# Nanobody mutations at a head decoration protein interface

The site on this head decoration protein, from a viral metagenome, poses a mixed chemical problem. Aromatic and aliphatic side chains on its strands sit beside charged residues and loops with exposed backbone, so a binder has to cover nonpolar surface while accommodating the polar groups around it. All structures here are predicted, and every effect on binding is a computed judgement of the interface, not a measurement.

Target sequence: MSQQIGHIEFDTMGHESPQHTVGALFESPDGKTYRYVKFDDGAAVAAVAKNVCYIKAIDLANGVYTISSDYADAGSLRNFVDGVFLSALTDGYYGFVQTYGECKGVATDGGGDIVKGDFAIAAAANGQVDRMIAGTAPTYKVVGLALADDGLATVDLFLLLAQ

Starting nanobody: QVKLEESGGGLVQAGGSLRLSCAASGRTSGISFMGWFRQTPGKERELVAAIDSRGSFTHYADSVKGRFTISRDNAKSTVYLQMNSLKPEDTAVYYCAAYDYLENVMYWGPGTQVTVSS

Numbering is sequential along each chain and follows no antibody scheme. All mutations are in the binder, and each mutant is compared with the working design, the best one up to that point.

## 1. Met106Phe

Met106 in CDR3 rests against the target's Phe119. Introducing Met106Phe increases the binder's predicted affinity, and the mutant becomes the working design. The ring keeps that contact and also reaches the target's Met132 and Pro138, probably covering this nonpolar patch more fully than the slender methionine.

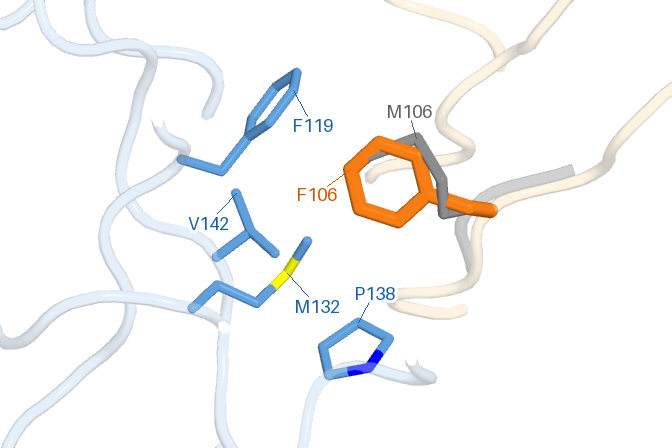
Met106Phe with target Phe119, Met132, Pro138 and Val142; the old side chain is gray, the new one orange and the target's residues blue. These views use one predicted model apiece and draw its polar contacts as dashes; the text goes by what most predictions agree on, which may be fewer bonds.

## 2. Glu103Ala

Glu103 in CDR3 has no persistent contact with the target. Computed affinity following Glu103Ala is maintained, and the working design stays as it is. Alanine finds no steady partner either, suggesting that the charge here contributes little.

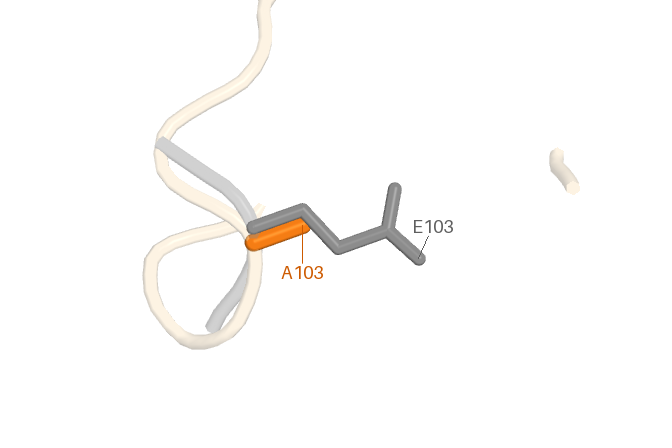
Glu103Ala, with no target residue close enough to draw.

## 3. Phe33Tyr + Phe57Glu

Phe33 in CDR1 lies against target Phe119 and Leu160, while Phe57 in CDR2 covers target Leu145, Leu147 and Phe158. Against the working design, Phe33Tyr + Phe57Glu is predicted to lose heavily on binding and is dropped. The mutant cannot be placed reliably on the target. Burying a hydroxyl or a carboxylate against hydrocarbon is costly, so either mutation could be responsible.

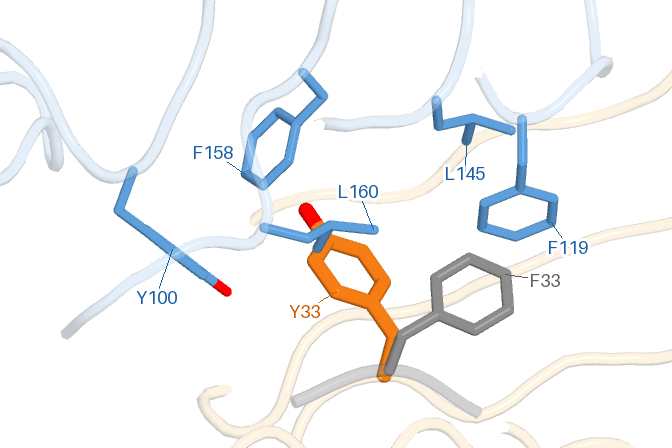
Phe33Tyr laid onto the earlier design's pose, with target Tyr100, Phe119, Leu145, Phe158 and Leu160.

## 4. Ser32Ala + Asp52Asn

Ser32 in CDR1 only grazes target Tyr100, Leu160 and Gln163. Asp52 in CDR2 sits against the same tyrosine and hydrogen-bonds to it. Modeled together, Ser32Ala + Asp52Asn appear to enhance binding, and both join the working design.

Ala32 remains peripheral, and Asn52 keeps the hydrogen bond with less side-chain packing. A neutral amide may be cheaper to bury than a carboxylate, but the contacts do not explain the gain or show which mutation supplies it.

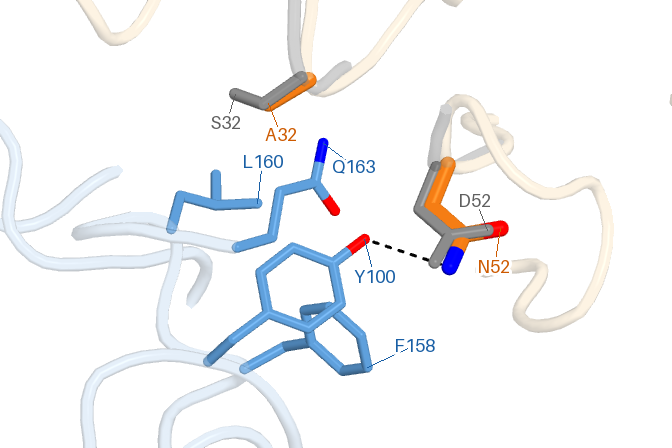
Ser32Ala + Asp52Asn with target Tyr100, Phe158, Leu160 and Gln163.

## 5. Ile31His

Ile31 in CDR1 just brushes the target's Gln163. Grafting Ile31His onto the working design leaves its predicted grip about the same, and the mutation is not kept. His31 has no lasting target contact. The binder's Arg54 also loses its hydrogen bonds to target Gly31 and Thr33 and its packing against target Tyr100, apparently at little cost.

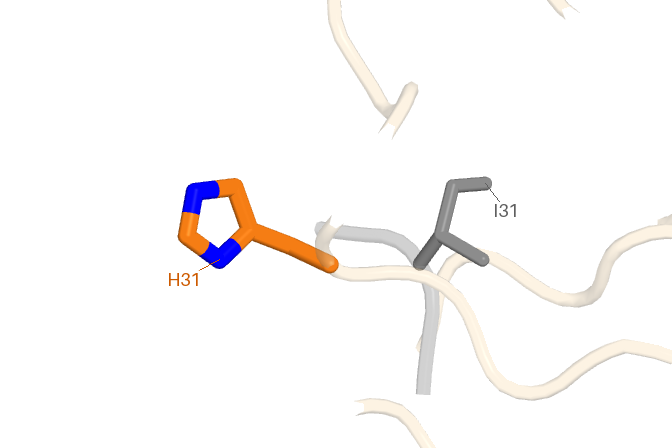
Ile31His, with the old binder laid onto the new pose and no target residue near enough to draw.

## 6. Arg54Lys + Asn104Leu

Arg54 in CDR2 forms a salt bridge with target Glu27, hydrogen-bonds to target Thr33 and the Gly31 backbone, and leans on target Tyr100. Asn104 in CDR3 sits against target Pro138 and Lys141 and hydrogen-bonds to the backbone of target Tyr140 and Val142. Were the binder to take on Arg54Lys + Asn104Leu, the expected result would be a large loss of binding, so neither is adopted.

Lys54 retains only the salt bridge, and Leu104 touches only target Lys141. The binder's Tyr101 also loses its backbone hydrogen bond to that lysine. Leucine has no side-chain group to bond with the target loop, and lysine lacks arginine's broad guanidinium, so both may contribute.

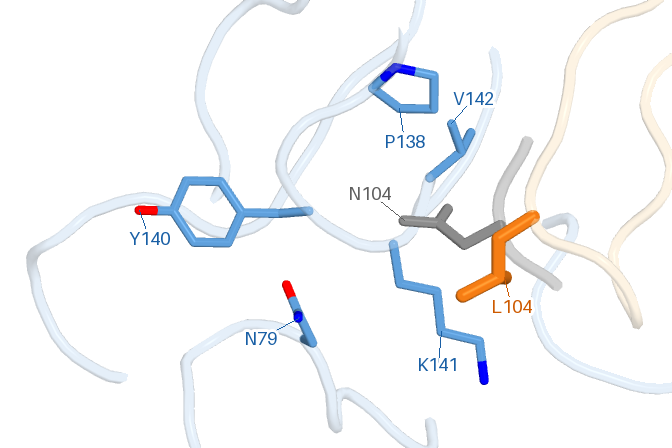
Asn104Leu with target Asn79, Pro138, Tyr140, Lys141 and Val142.

## 7. Tyr99Phe

Tyr99 in CDR3 contacts target Val142 and Leu160 and hydrogen-bonds to target Lys141. Introducing Tyr99Phe leaves predicted affinity essentially unchanged, and tyrosine stays. Phe99 preserves the nonpolar contacts without the hydrogen bond, so the hydroxyl seems dispensable. Elsewhere, the binder's Arg54 lets go of target Gly31 and Thr33, and its Asn104 of target Pro138.

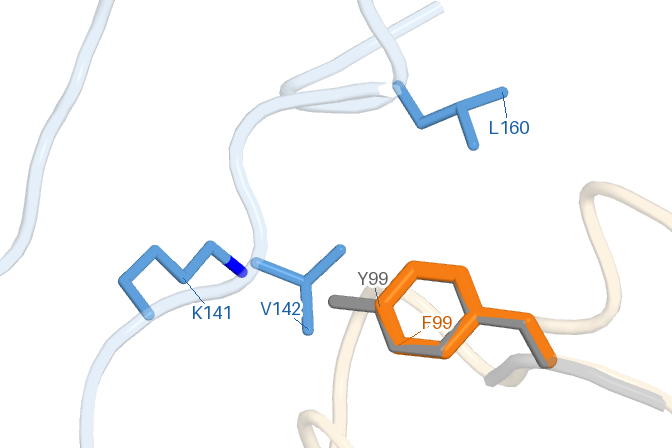
Tyr99Phe with target Lys141, Val142 and Leu160.

## 8. Asn104Ser

Asn104 lies along target Pro138 and Lys141, bonding to the backbone on either side of the lysine. Computed affinity following Asn104Ser decreases relative to the working design, which keeps asparagine.

Ser104 touches only target Lys141. The binder's Tyr101 again loses its backbone hydrogen bond, and its Phe106 slips off target Pro138. Since neither serine nor leucine holds the target backbone, the amide's reach and its ability to both donate and accept hydrogen bonds probably secure this part of CDR3.

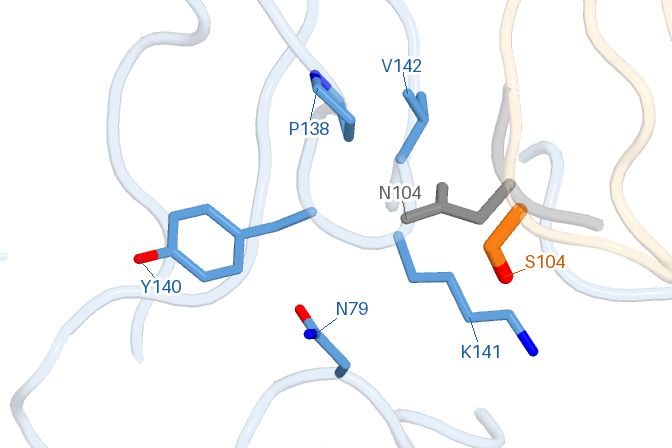
Asn104Ser with target Asn79, Pro138, Tyr140, Lys141 and Val142.

## 9. Tyr99Ser + Tyr101Phe

Tyr99 spans target Lys141, Val142 and Leu160. Tyr101, also in CDR3, lies along target Leu161, Ala162 and Gln163 and makes a backbone hydrogen bond to target Lys141. Against the working design, Tyr99Ser + Tyr101Phe likely loses by a wide margin in predicted binding and is set aside. No dependable binding arrangement emerges. Serine may be too small to cover the nonpolar surface, though loss of the Tyr101 hydroxyl is not tested separately.

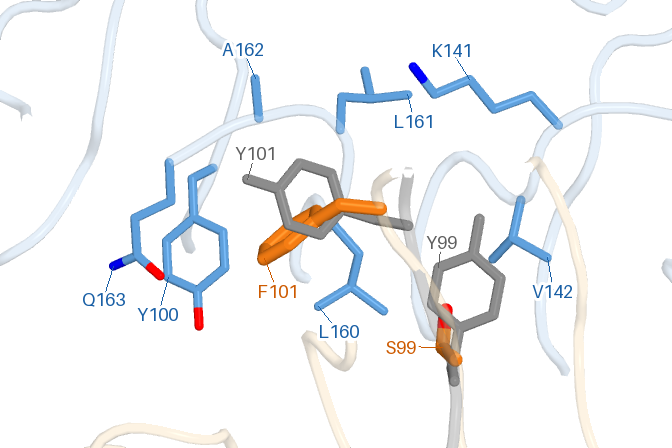
Tyr99Ser + Tyr101Phe with target Tyr100, Lys141, Val142 and Leu160 through Gln163.

## 10. Tyr99Leu + Phe106Ser

Tyr99 covers target Val142 and Leu160, and Phe106 covers target Phe119, Met132 and Pro138. What is modeled here is Tyr99Leu + Phe106Ser, which appears to impair binding severely and is not kept. The mutant's position on the target is uncertain. Serine would leave the patch under residue 106 largely uncovered, a plausible cause, but leucine may also fit poorly at 99.

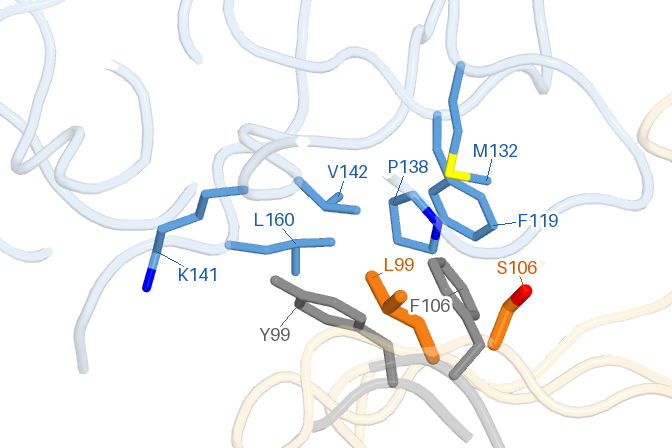
Tyr99Leu + Phe106Ser with target Phe119, Met132, Pro138, Lys141, Val142 and Leu160.

## 11. Phe33Gln + Tyr99Ile

In the working design, Phe33 contacts target Leu145, Phe158 and Leu160, sharing the last with Tyr99. Grafting on Phe33Gln + Tyr99Ile greatly loosens the predicted grip, and the pair is discarded. There is no trustworthy complex to inspect. Glutamine brings a polar amide to a hydrophobic surface, and branched isoleucine may not reach as far as tyrosine; their effects cannot be separated.

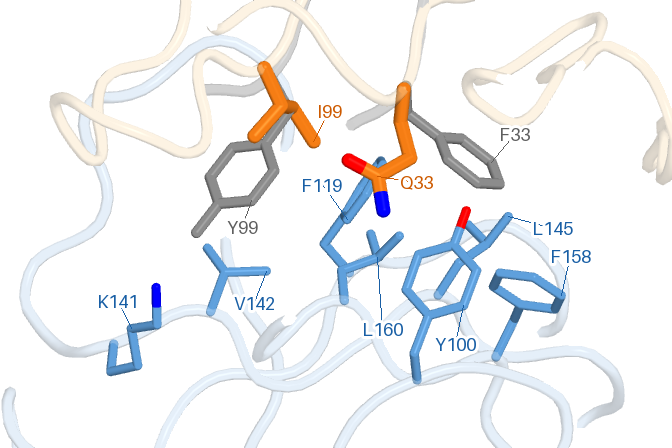
Phe33Gln + Tyr99Ile laid onto the earlier design's pose, with target residues including Phe119, Val142, Leu145, Phe158 and Leu160.

## 12. Tyr101Thr + Phe106His

Tyr101 lines the target's last residues, Leu161 to Gln163, while Phe106 occupies the patch around target Phe119. Were the binder to take on Tyr101Thr + Phe106His, the predicted result would be a steep loss of binding, so the working design stands. The mutant settles into no convincing pose. Threonine offers less surface than tyrosine and histidine is more polar than phenylalanine, and either could weaken CDR3 packing.

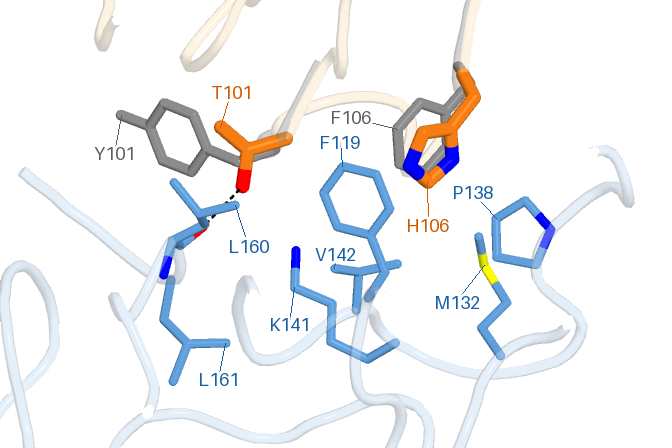
Tyr101Thr + Phe106His with target residues including Phe119, Met132, Pro138, Lys141 and Leu161.

## 13. Tyr99Met

Tyr99 rests on target Val142 and Leu160 and bonds to target Lys141. Introducing Tyr99Met leaves the expected affinity about level, and the mutation is not carried forward.

Met99 contacts only target Val142. The binder's framework Phe37 picks up target Ala134, while its Asn104 loses target Pro138. An aromatic ring therefore seems optional at 99, where a long, flexible nonpolar chain can stand in.

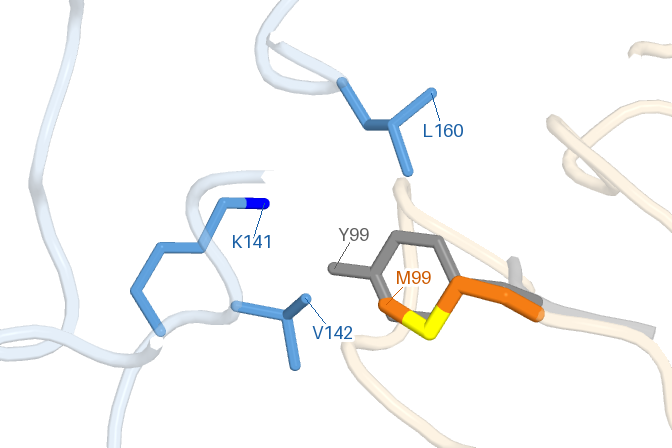
Tyr99Met with target Lys141, Val142 and Leu160.

## 14. Phe33Leu + Ser53Asn

Phe33 sits against target Leu145, Phe158 and Leu160, and Ser53 in CDR2 hydrogen-bonds to target Gln163. Computed affinity following Phe33Leu + Ser53Asn increases, and this mutant becomes the working design.

Leu33 contacts target Phe119 instead, while Asn53 keeps the bond to target Gln163. Leucine preserves the nonpolar character that tyrosine and glutamine dilute, and may fit more easily than phenylalanine. The contacts alone do not account for the gain, and neither mutation can be credited individually.

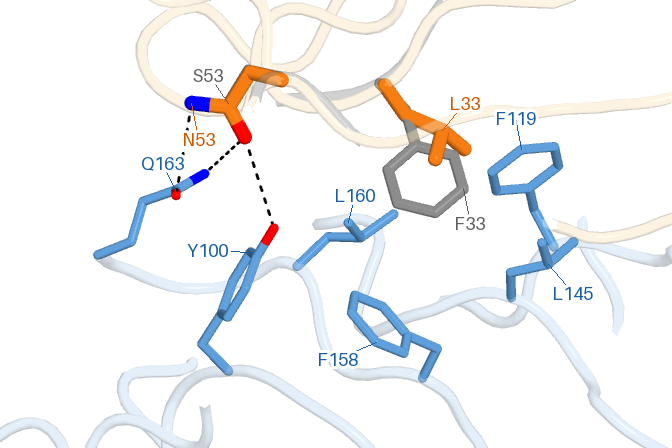
Phe33Leu + Ser53Asn with target Tyr100, Phe119, Leu145, Phe158, Leu160 and Gln163.

## 15. Arg54Tyr + Tyr99Glu

Arg54 now pairs with target Glu27, hydrogen-bonds to target Gln163 and the Gly31 backbone, and lies against target Tyr100. Tyr99 covers target Val142 and Leu160. Against the working design, Arg54Tyr + Tyr99Glu is predicted to lose badly on binding and is rejected.

The binder shifts, leaving Tyr54 only skimming target Gln163 and Glu99 only skimming target Lys141 and Val142. Binder Phe37 and Arg45 gain contacts around target Phe119, Met132 and Ala134, but Leu47 comes away from target Gly117 and Leu145, and Asn52 loses its bond to target Tyr100. Removing the salt bridge and placing a charge on nonpolar surface could each be to blame.

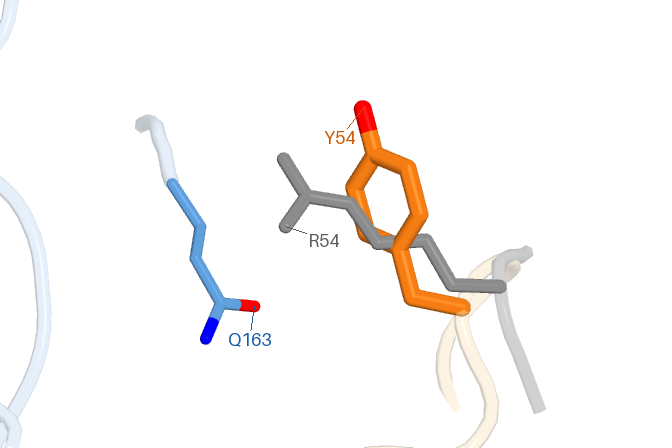
Arg54Tyr with target Gln163, the old binder laid onto the new pose.

## What the predictions favor

The best design is mutant 14, which carries Ser32Ala, Phe33Leu, Asp52Asn, Ser53Asn and Met106Phe. It has a confidently modeled interface and is predicted to bind far better than the starting nanobody.

Final sequence: QVKLEESGGGLVQAGGSLRLSCAASGRTSGIALMGWFRQTPGKERELVAAINNRGSFTHYADSVKGRFTISRDNAKSTVYLQMNSLKPEDTAVYYCAAYDYLENVFYWGPGTQVTVSS

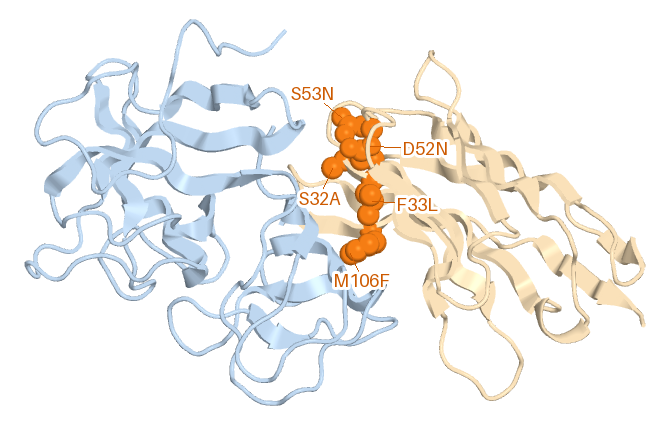
The whole final complex, with the target pale blue, the binder pale orange and the side chains that differ from the start as orange spheres.

The predictions favor nonpolar cover over the target's hydrophobic surface. That means phenylalanine at binder position 106 for target Phe119, Met132 and Pro138, leucine at 33 (tested alongside Asn53), and tyrosine, phenylalanine or methionine at 99 for target Val142. Binder Leu47, Phe57 and Tyr101 extend this cover, although none is mutated alone.

Around that surface, the predictions favor polar groups with specific partners. The clearest is binder Asn104, bonded to the backbone of target Tyr140 and Val142. The best design also pairs Arg54 with target Glu27, Asn52 with target Tyr100, Asn53 with target Gln163, and framework Asp62 with target Lys116. Binder positions 31 and 103 tolerate the substitutions tried.

The main thing to avoid is giving up the amide at 104. Replacing Arg54, shrinking Tyr101, or putting more polar side chains at 33, 57 or 106 also looks unfavorable, as does serine or glutamate at 99, though these warnings rest on paired mutations.